Student: The target is an XRE family transcriptional regulator: MKKIPLSKYLEEHGTQAALAAALGVNQSAISQMVRAGRSIEITLYDDGSIEANEIRPIPARPKRTAA

The starting nanobody is: EVQLVESGGGLVQPGGSLRLSCAASGFTLSYYFMSWVRQAPGKGLEWIGRIAVAGATNYNPSLKSLVTISRDNSKNTLYLQMNSLRAEDTATYYCARAKPTDDPTEEAYLRYIKYWGQGTTVTVSS

Co-folded model of the target and the binder:
Amino acid sequence: MKKIPLSKYLEEHGTQAALAAALGVNQSAISQMVRAGRSIEITLYDDGSIEANEIRPIPARPKRTAA
Amino acid sequence: EVQLVESGGGLVQPGGSLRLSCAASGFTLSYYFMSWVRQAPGKGLEWIGRIAVAGATNYNPSLKSLVTISRDNSKNTLYLQMNSLRAEDTATYYCARAKPTDDPTEEAYLRYIKYWGQGTTVTVSS
């Protein structure tokens, strides 16, 4: 299996339409994920099946420091 | 290194059938759109069809009744089954890895090919 960010998936592996069909969602949901910059990880399995998960890091420090 | 090696070409009689193979190495074939393309002697490239990551296939409408694309993911191998072959099907046949596109035109499918195989020659002659 292979895990990649959604942006990399759309560059090399599939279209928004193909991903939406594979996940059983509307293409508009994929478009919204892209526009919102959501941290979506695509898992590609060797049999051709596909999963998507939203990745939310566990913060080890403040969200942002002032410069 | 990405490599695509086609095999199974040769001489076949009109009306015959042939299955071409494409062995992929350096990448997992099922992670990418894969296409078959041919070039008849003295002619331009003709897109035959493609298979998507999830397994859906699309074909050139002029060839749709004559060809079937399949794959065996455990062997990392792509196949092209051709039936009812005619003299005009004489060509070099190429396996290819493609970048994704939503444009359904033959020109777009050809433009988005990133890696090509070396080709295997099919001759349809009595």

Tutor: All structures and changes in binding here are predicted, not measured.

Student: Numbering each chain sequentially, what does Y31K+F33T do to the binder?

Tutor: In CDR1, Y31 lies against target M1, K2, L44 and Y45 and hydrogen-bonds to M1, H13 and D46, while F33 covers target G14, T15 and A18. The pair is predicted to weaken binding greatly, so the start remains the reference, the design to beat. No reliable pose emerges. Losing aromatic surface is a plausible cause, but neither substitution can be blamed alone.

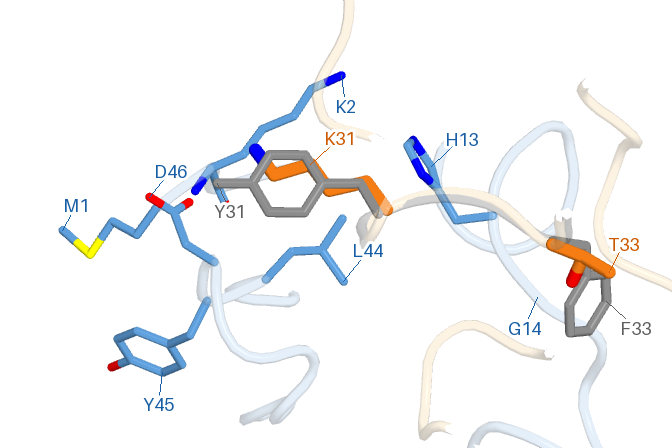
Y31K+F33T overlaid on the earlier pose, with old side chains gray, new ones orange and target residues, including M1, H13 and D46, blue. The close-ups each come from a single predicted structure, whose polar contacts are dashed; the text follows the consensus of the predictions, so the two can differ.

Student: What about F33Y+T57L?

Tutor: F33 starts on that same patch, and T57 in CDR2 has no stable target contact. This is a better predicted binder and becomes the reference. Y33 rests on target G14 alone, L57 finds no steady partner, and binder P100 loses target T15, so the contacts explain neither the gain nor which substitution supplies it.

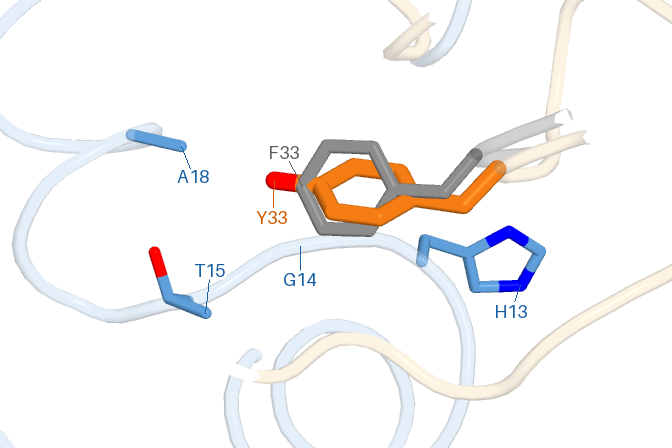
F33Y beside target H13, G14, T15 and A18.

Student: And Y33D?

Tutor: Y33 sits on target G14. Aspartate is predicted to weaken binding. It only grazes target H13, and binder V53 loses target G48. A short, charged side chain probably cannot cover this surface as a ring does.

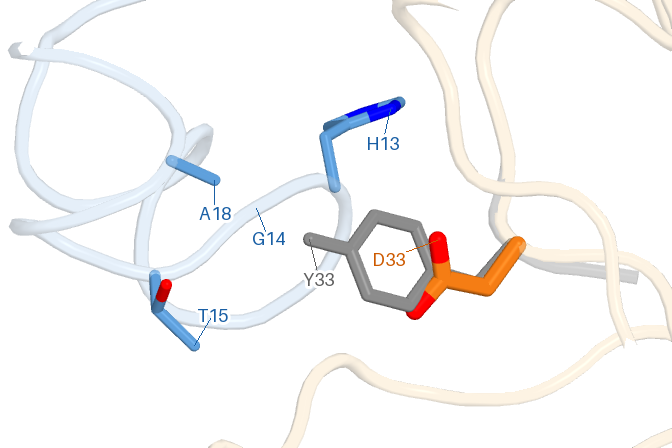
Y33D near target H13, G14, T15 and A18.

Student: How does K114G fare?

Tutor: K114 in CDR3 forms a salt bridge with target E12. The variant is a poorer predicted binder. Glycine makes no lasting contact, which suggests the charge pair is useful.

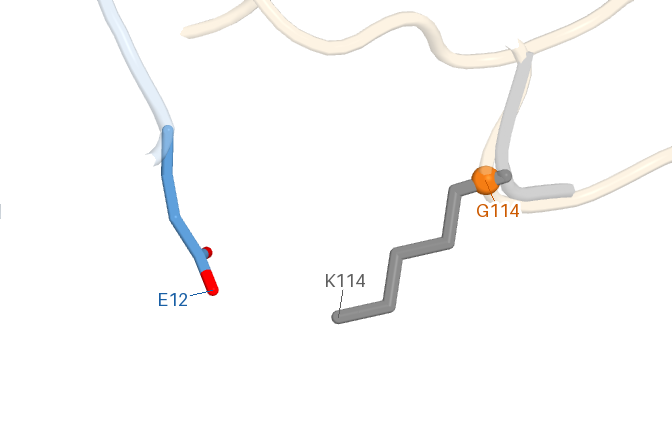
K114G with target E12.

Student: What happens with D102S?

Tutor: D102 in CDR3 sits against target T15 and hydrogen-bonds to it. Serine is predicted to weaken binding sharply, leaving no dependable pose. Its hydroxyl can form hydrogen bonds, but it may lack the reach or charge needed here.

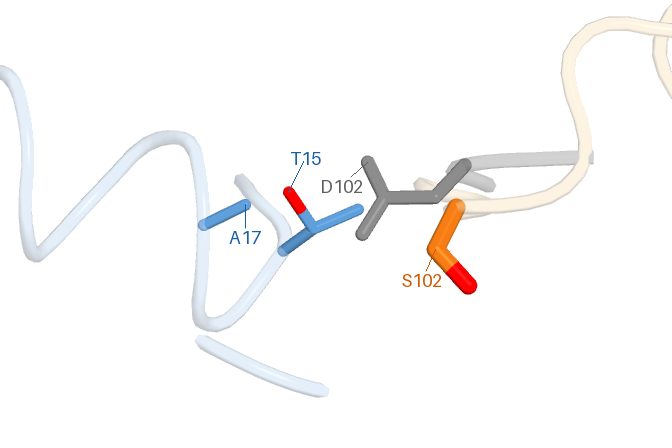
D102S overlaid on the earlier pose, by target T15 and A17.

Student: And D102G?

Tutor: The reference still has D102 bonded to target T15. Glycine gives a far poorer predicted binder, again without a trustworthy pose. Removing the side chain presumably forfeits that bond and may loosen the loop.

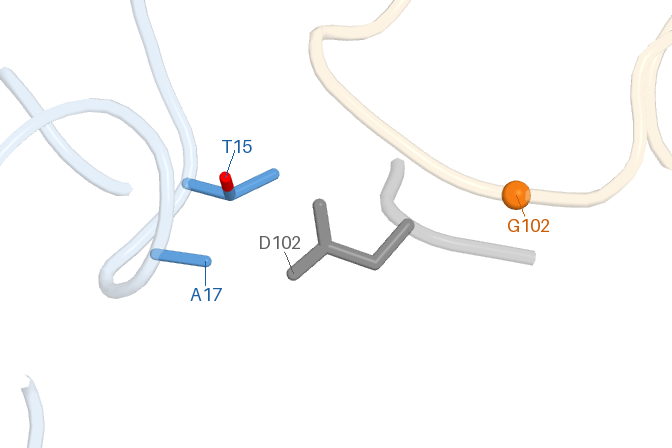
D102G overlaid on the earlier pose, by target T15 and A17.

Student: What does A98S do?

Tutor: A98 in CDR3 just brushes target E12. The substitution is predicted to weaken binding. Serine brushes the same residue, so the contacts leave the loss unexplained.

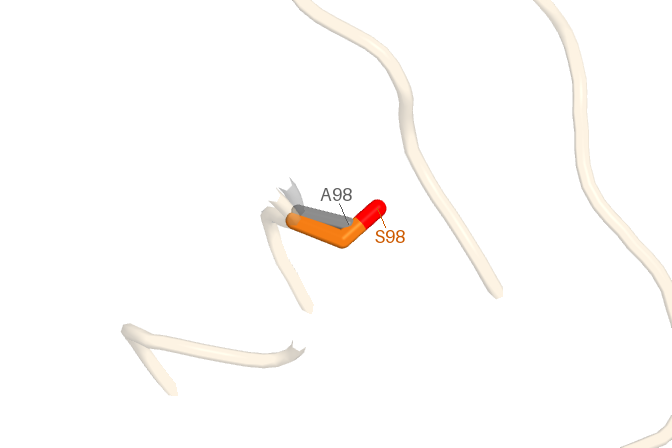
A98S, with no target residue close enough to draw.

Student: How about S30K?

Tutor: S30 in CDR1 hydrogen-bonds to the backbone of target D46. Lysine makes a poorer predicted binder. It forms a salt bridge with D46 instead, while binder Y31 loses its hydrogen bond to target M1 and its packing against M1 and Y45. The new charge pair apparently cannot repay the disturbance next door.

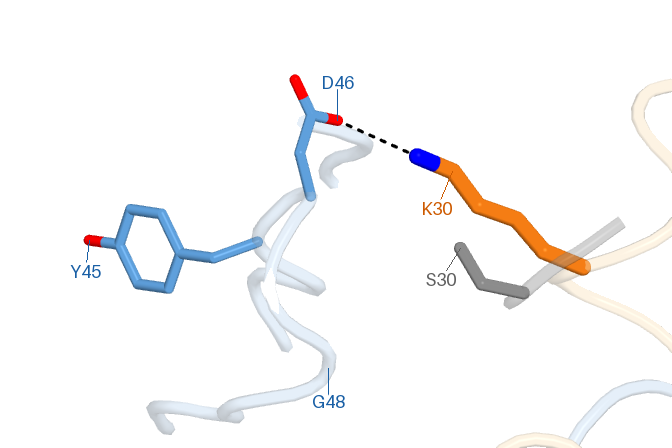
S30K near target Y45, D46 and G48.

Student: What comes of A52E?

Tutor: A52 in CDR2 has no regular partner on the target. Glutamate is predicted to strengthen binding and joins F33Y+T57L in the reference. It makes only glancing contact with A18 on a target helix, too little to explain the gain.

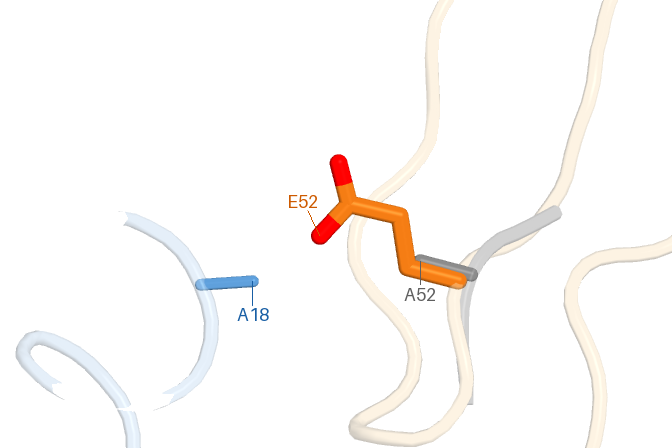
A52E with target A18.

Student: And the trial of P100G?

Tutor: P100 in CDR3 nestles against target E11 through T15, where a helix runs into a loop. Glycine is predicted to weaken binding. Only a light touch on T15 remains, so proline's ring probably supplies both contact surface and stiffness.

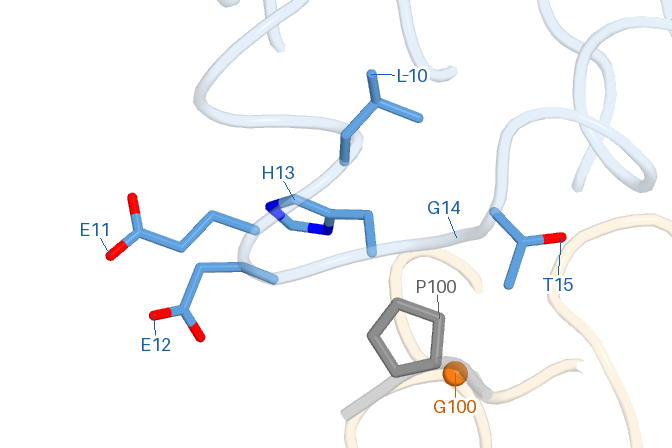
P100G along target L10 through T15.

Student: What about E52A+N58D?

Tutor: E52 skims target A18, and N58, also in CDR2, has no steady contact. The result is a much poorer predicted binder, so both stay as they are. Neither new residue engages the target. Undoing A52E plausibly costs something and N58D may add to it, but the contacts do not show why the loss is so large.

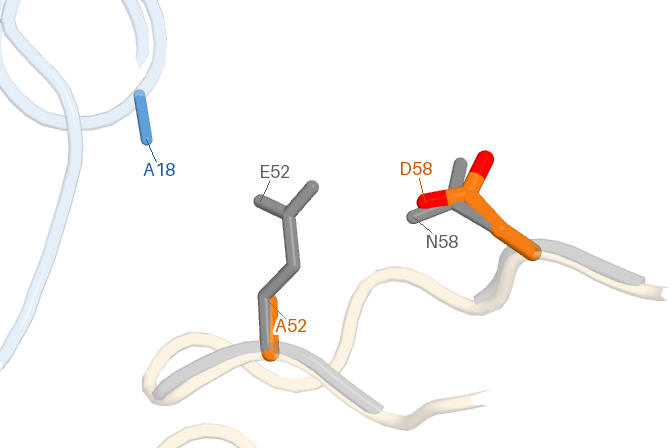
E52A+N58D with target A18.

Student: How does D102N compare with the reference?

Tutor: D102 both touches and hydrogen-bonds to target T15. Asparagine is predicted to weaken binding, though less drastically than serine or glycine in their trials. It keeps the packing but loses the bond, suggesting that aspartate's size and its carboxylate both matter.

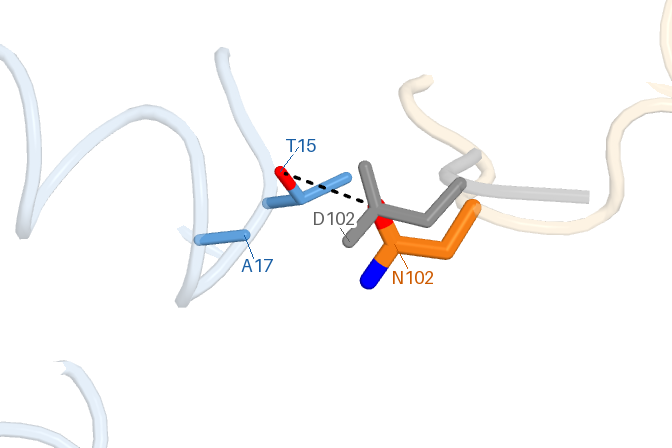
D102N beside target T15 and A17.

Student: What does E106P change?

Tutor: E106 in CDR3 makes no consistent target contact. Predicted binding is essentially unchanged, and the reference stands. Proline makes none either, so this position seems to contribute little to the interface.

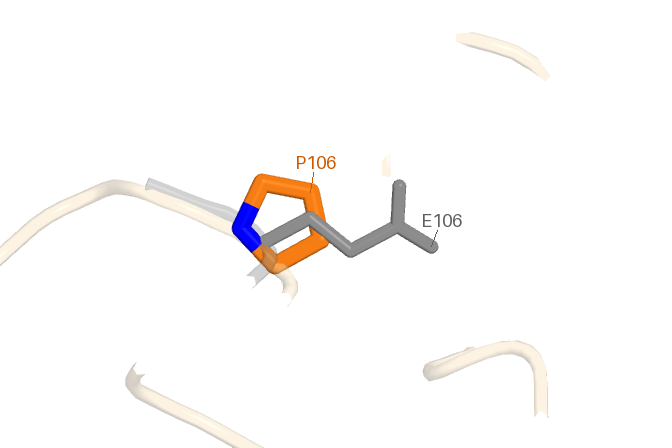
E106P, with no target residue near enough to show.

Student: And S30T?

Tutor: S30 holds the backbone of target D46 by a hydrogen bond. Threonine gives a comparable predicted binder and is not carried forward. It keeps the bond and adds packing against D46, while binder Y32 gains a hydrogen bond to target K2. A small hydroxyl side chain appears sufficient, with no clear benefit from the extra contacts.

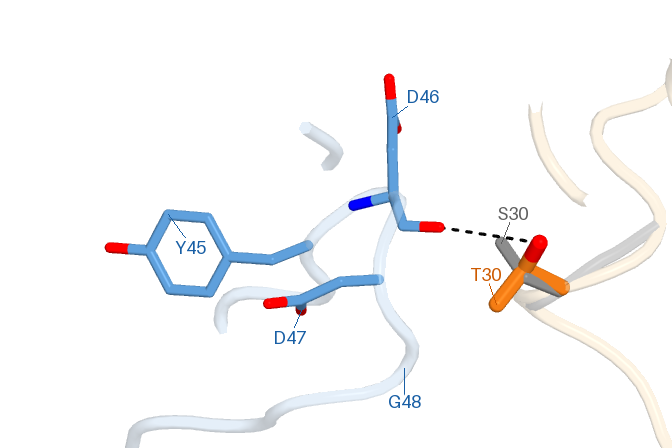
S30T beside target Y45 through G48.

Student: What happens with Y31S+A54L?

Tutor: Y31 has its broad network with target M1, K2, H13 and L44 through D46, while A54 in CDR2 grazes target G48. Together the substitutions are predicted to weaken binding. S31 keeps only the hydrogen bond from its backbone to target H13, and L54 meets target I50. Binder V53 shifts from target G48 and I50 to H13 and L44, and binder S30 loses its bond to target D46. Losing the ring may outweigh the new packing, though the trial does not separate the two substitutions.

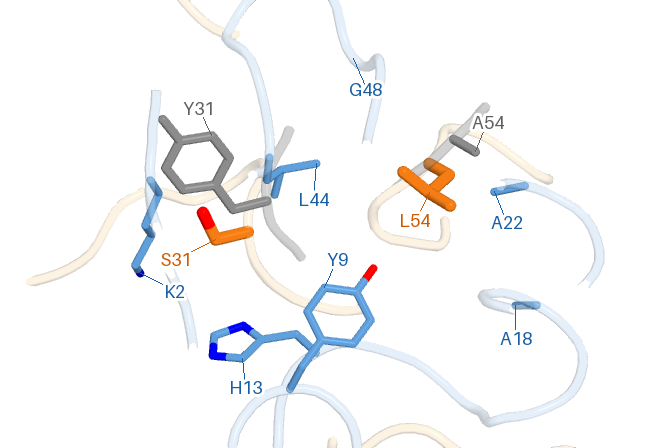
Y31S+A54L among target residues including K2, H13, L44 and G48.

Student: How about V53Y?

Tutor: V53 in CDR2 fits against G48 and I50 on a target strand. Tyrosine yields a far poorer predicted binder. It contacts target L44 and G48 and hydrogen-bonds to the backbones of target Y45 and S49. Binder Y32 gains a bond to target K2, and binder K114 a salt bridge to target E12, but binder S30 and Y31 lose their holds on target D46 and Y45, respectively. The bulky ring may unseat CDR1, whatever bonds it adds.

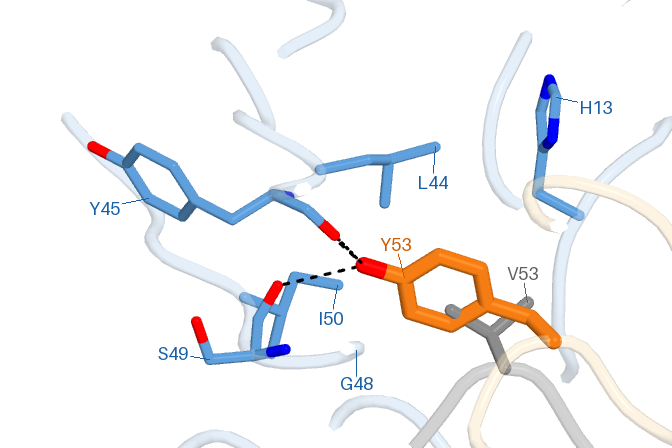
V53Y near target L44, Y45 and G48 through I50.

Student: What does Y33F do?

Tutor: Y33 now lies on target H13 and G14. Phenylalanine is predicted to strengthen binding and enters the reference. It keeps both contacts and reaches target A18, while framework N73 of the binder gains a hydrogen bond to the backbone of target D47 and binder K114 pairs with target E12. The ring probably settles better without its hydroxyl. That hints that T57L drives the gain from F33Y+T57L, although it is never tested alone.

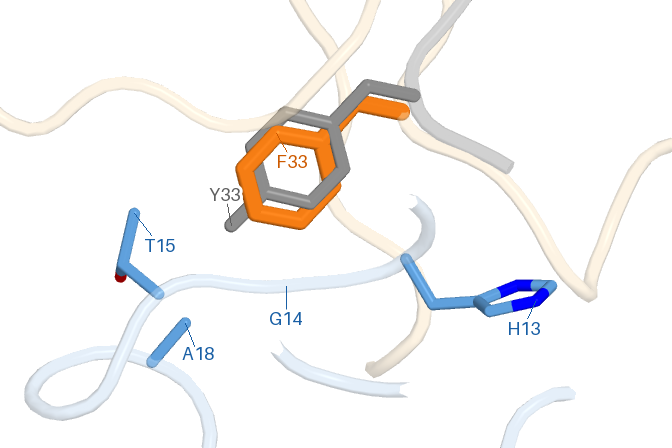
Y33F beside target H13, G14, T15 and A18.

Student: Which design is best overall?

Tutor: That last reference, a far better predicted binder than the start, from which it differs only by A52E+T57L: EVQLVESGGGLVQPGGSLRLSCAASGFTLSYYFMSWVRQAPGKGLEWIGRIEVAGALNYNPSLKSLVTISRDNSKNTLYLQMNSLRAEDTATYYCARAKPTDDPTEEAYLRYIKYWGQGTTVTVSS

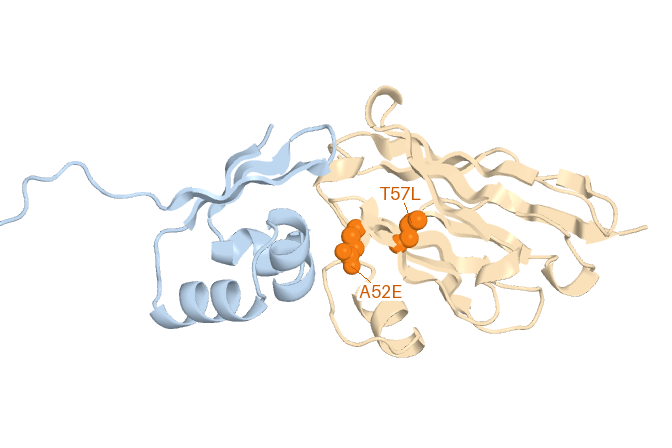
The final complex, with the target pale blue, the binder pale orange and the side chains of A52E+T57L as orange spheres.

Student: So what does this target want from a binder?

Tutor: The predictions favor aromatic rings in CDR1: Y31 spanning target M1, K2 and L44 through D46, Y32 against target K2 and H13, and phenylalanine at 33 over target H13, G14 and A18. They favor serine or threonine at binder position 30 for the backbone of target D46, and a compact V53 on target G48 and I50. In CDR3, they favor a rigid P100 along target E11 through T15, aspartate at 102 for target T15, and positive charge facing target E12, supplied by K114 and the untested K99. Binder E52 and L57 belong to the best design, though contacts do not explain their value.

The predictions argue against replacing D102 or P100, stripping out the CDR1 rings or K114, and putting a long side chain at 30 or a bulky one at 53, even when it makes new bonds. A98S and E52A+N58D also fare poorly, so a residue with little target contact is not necessarily free to change.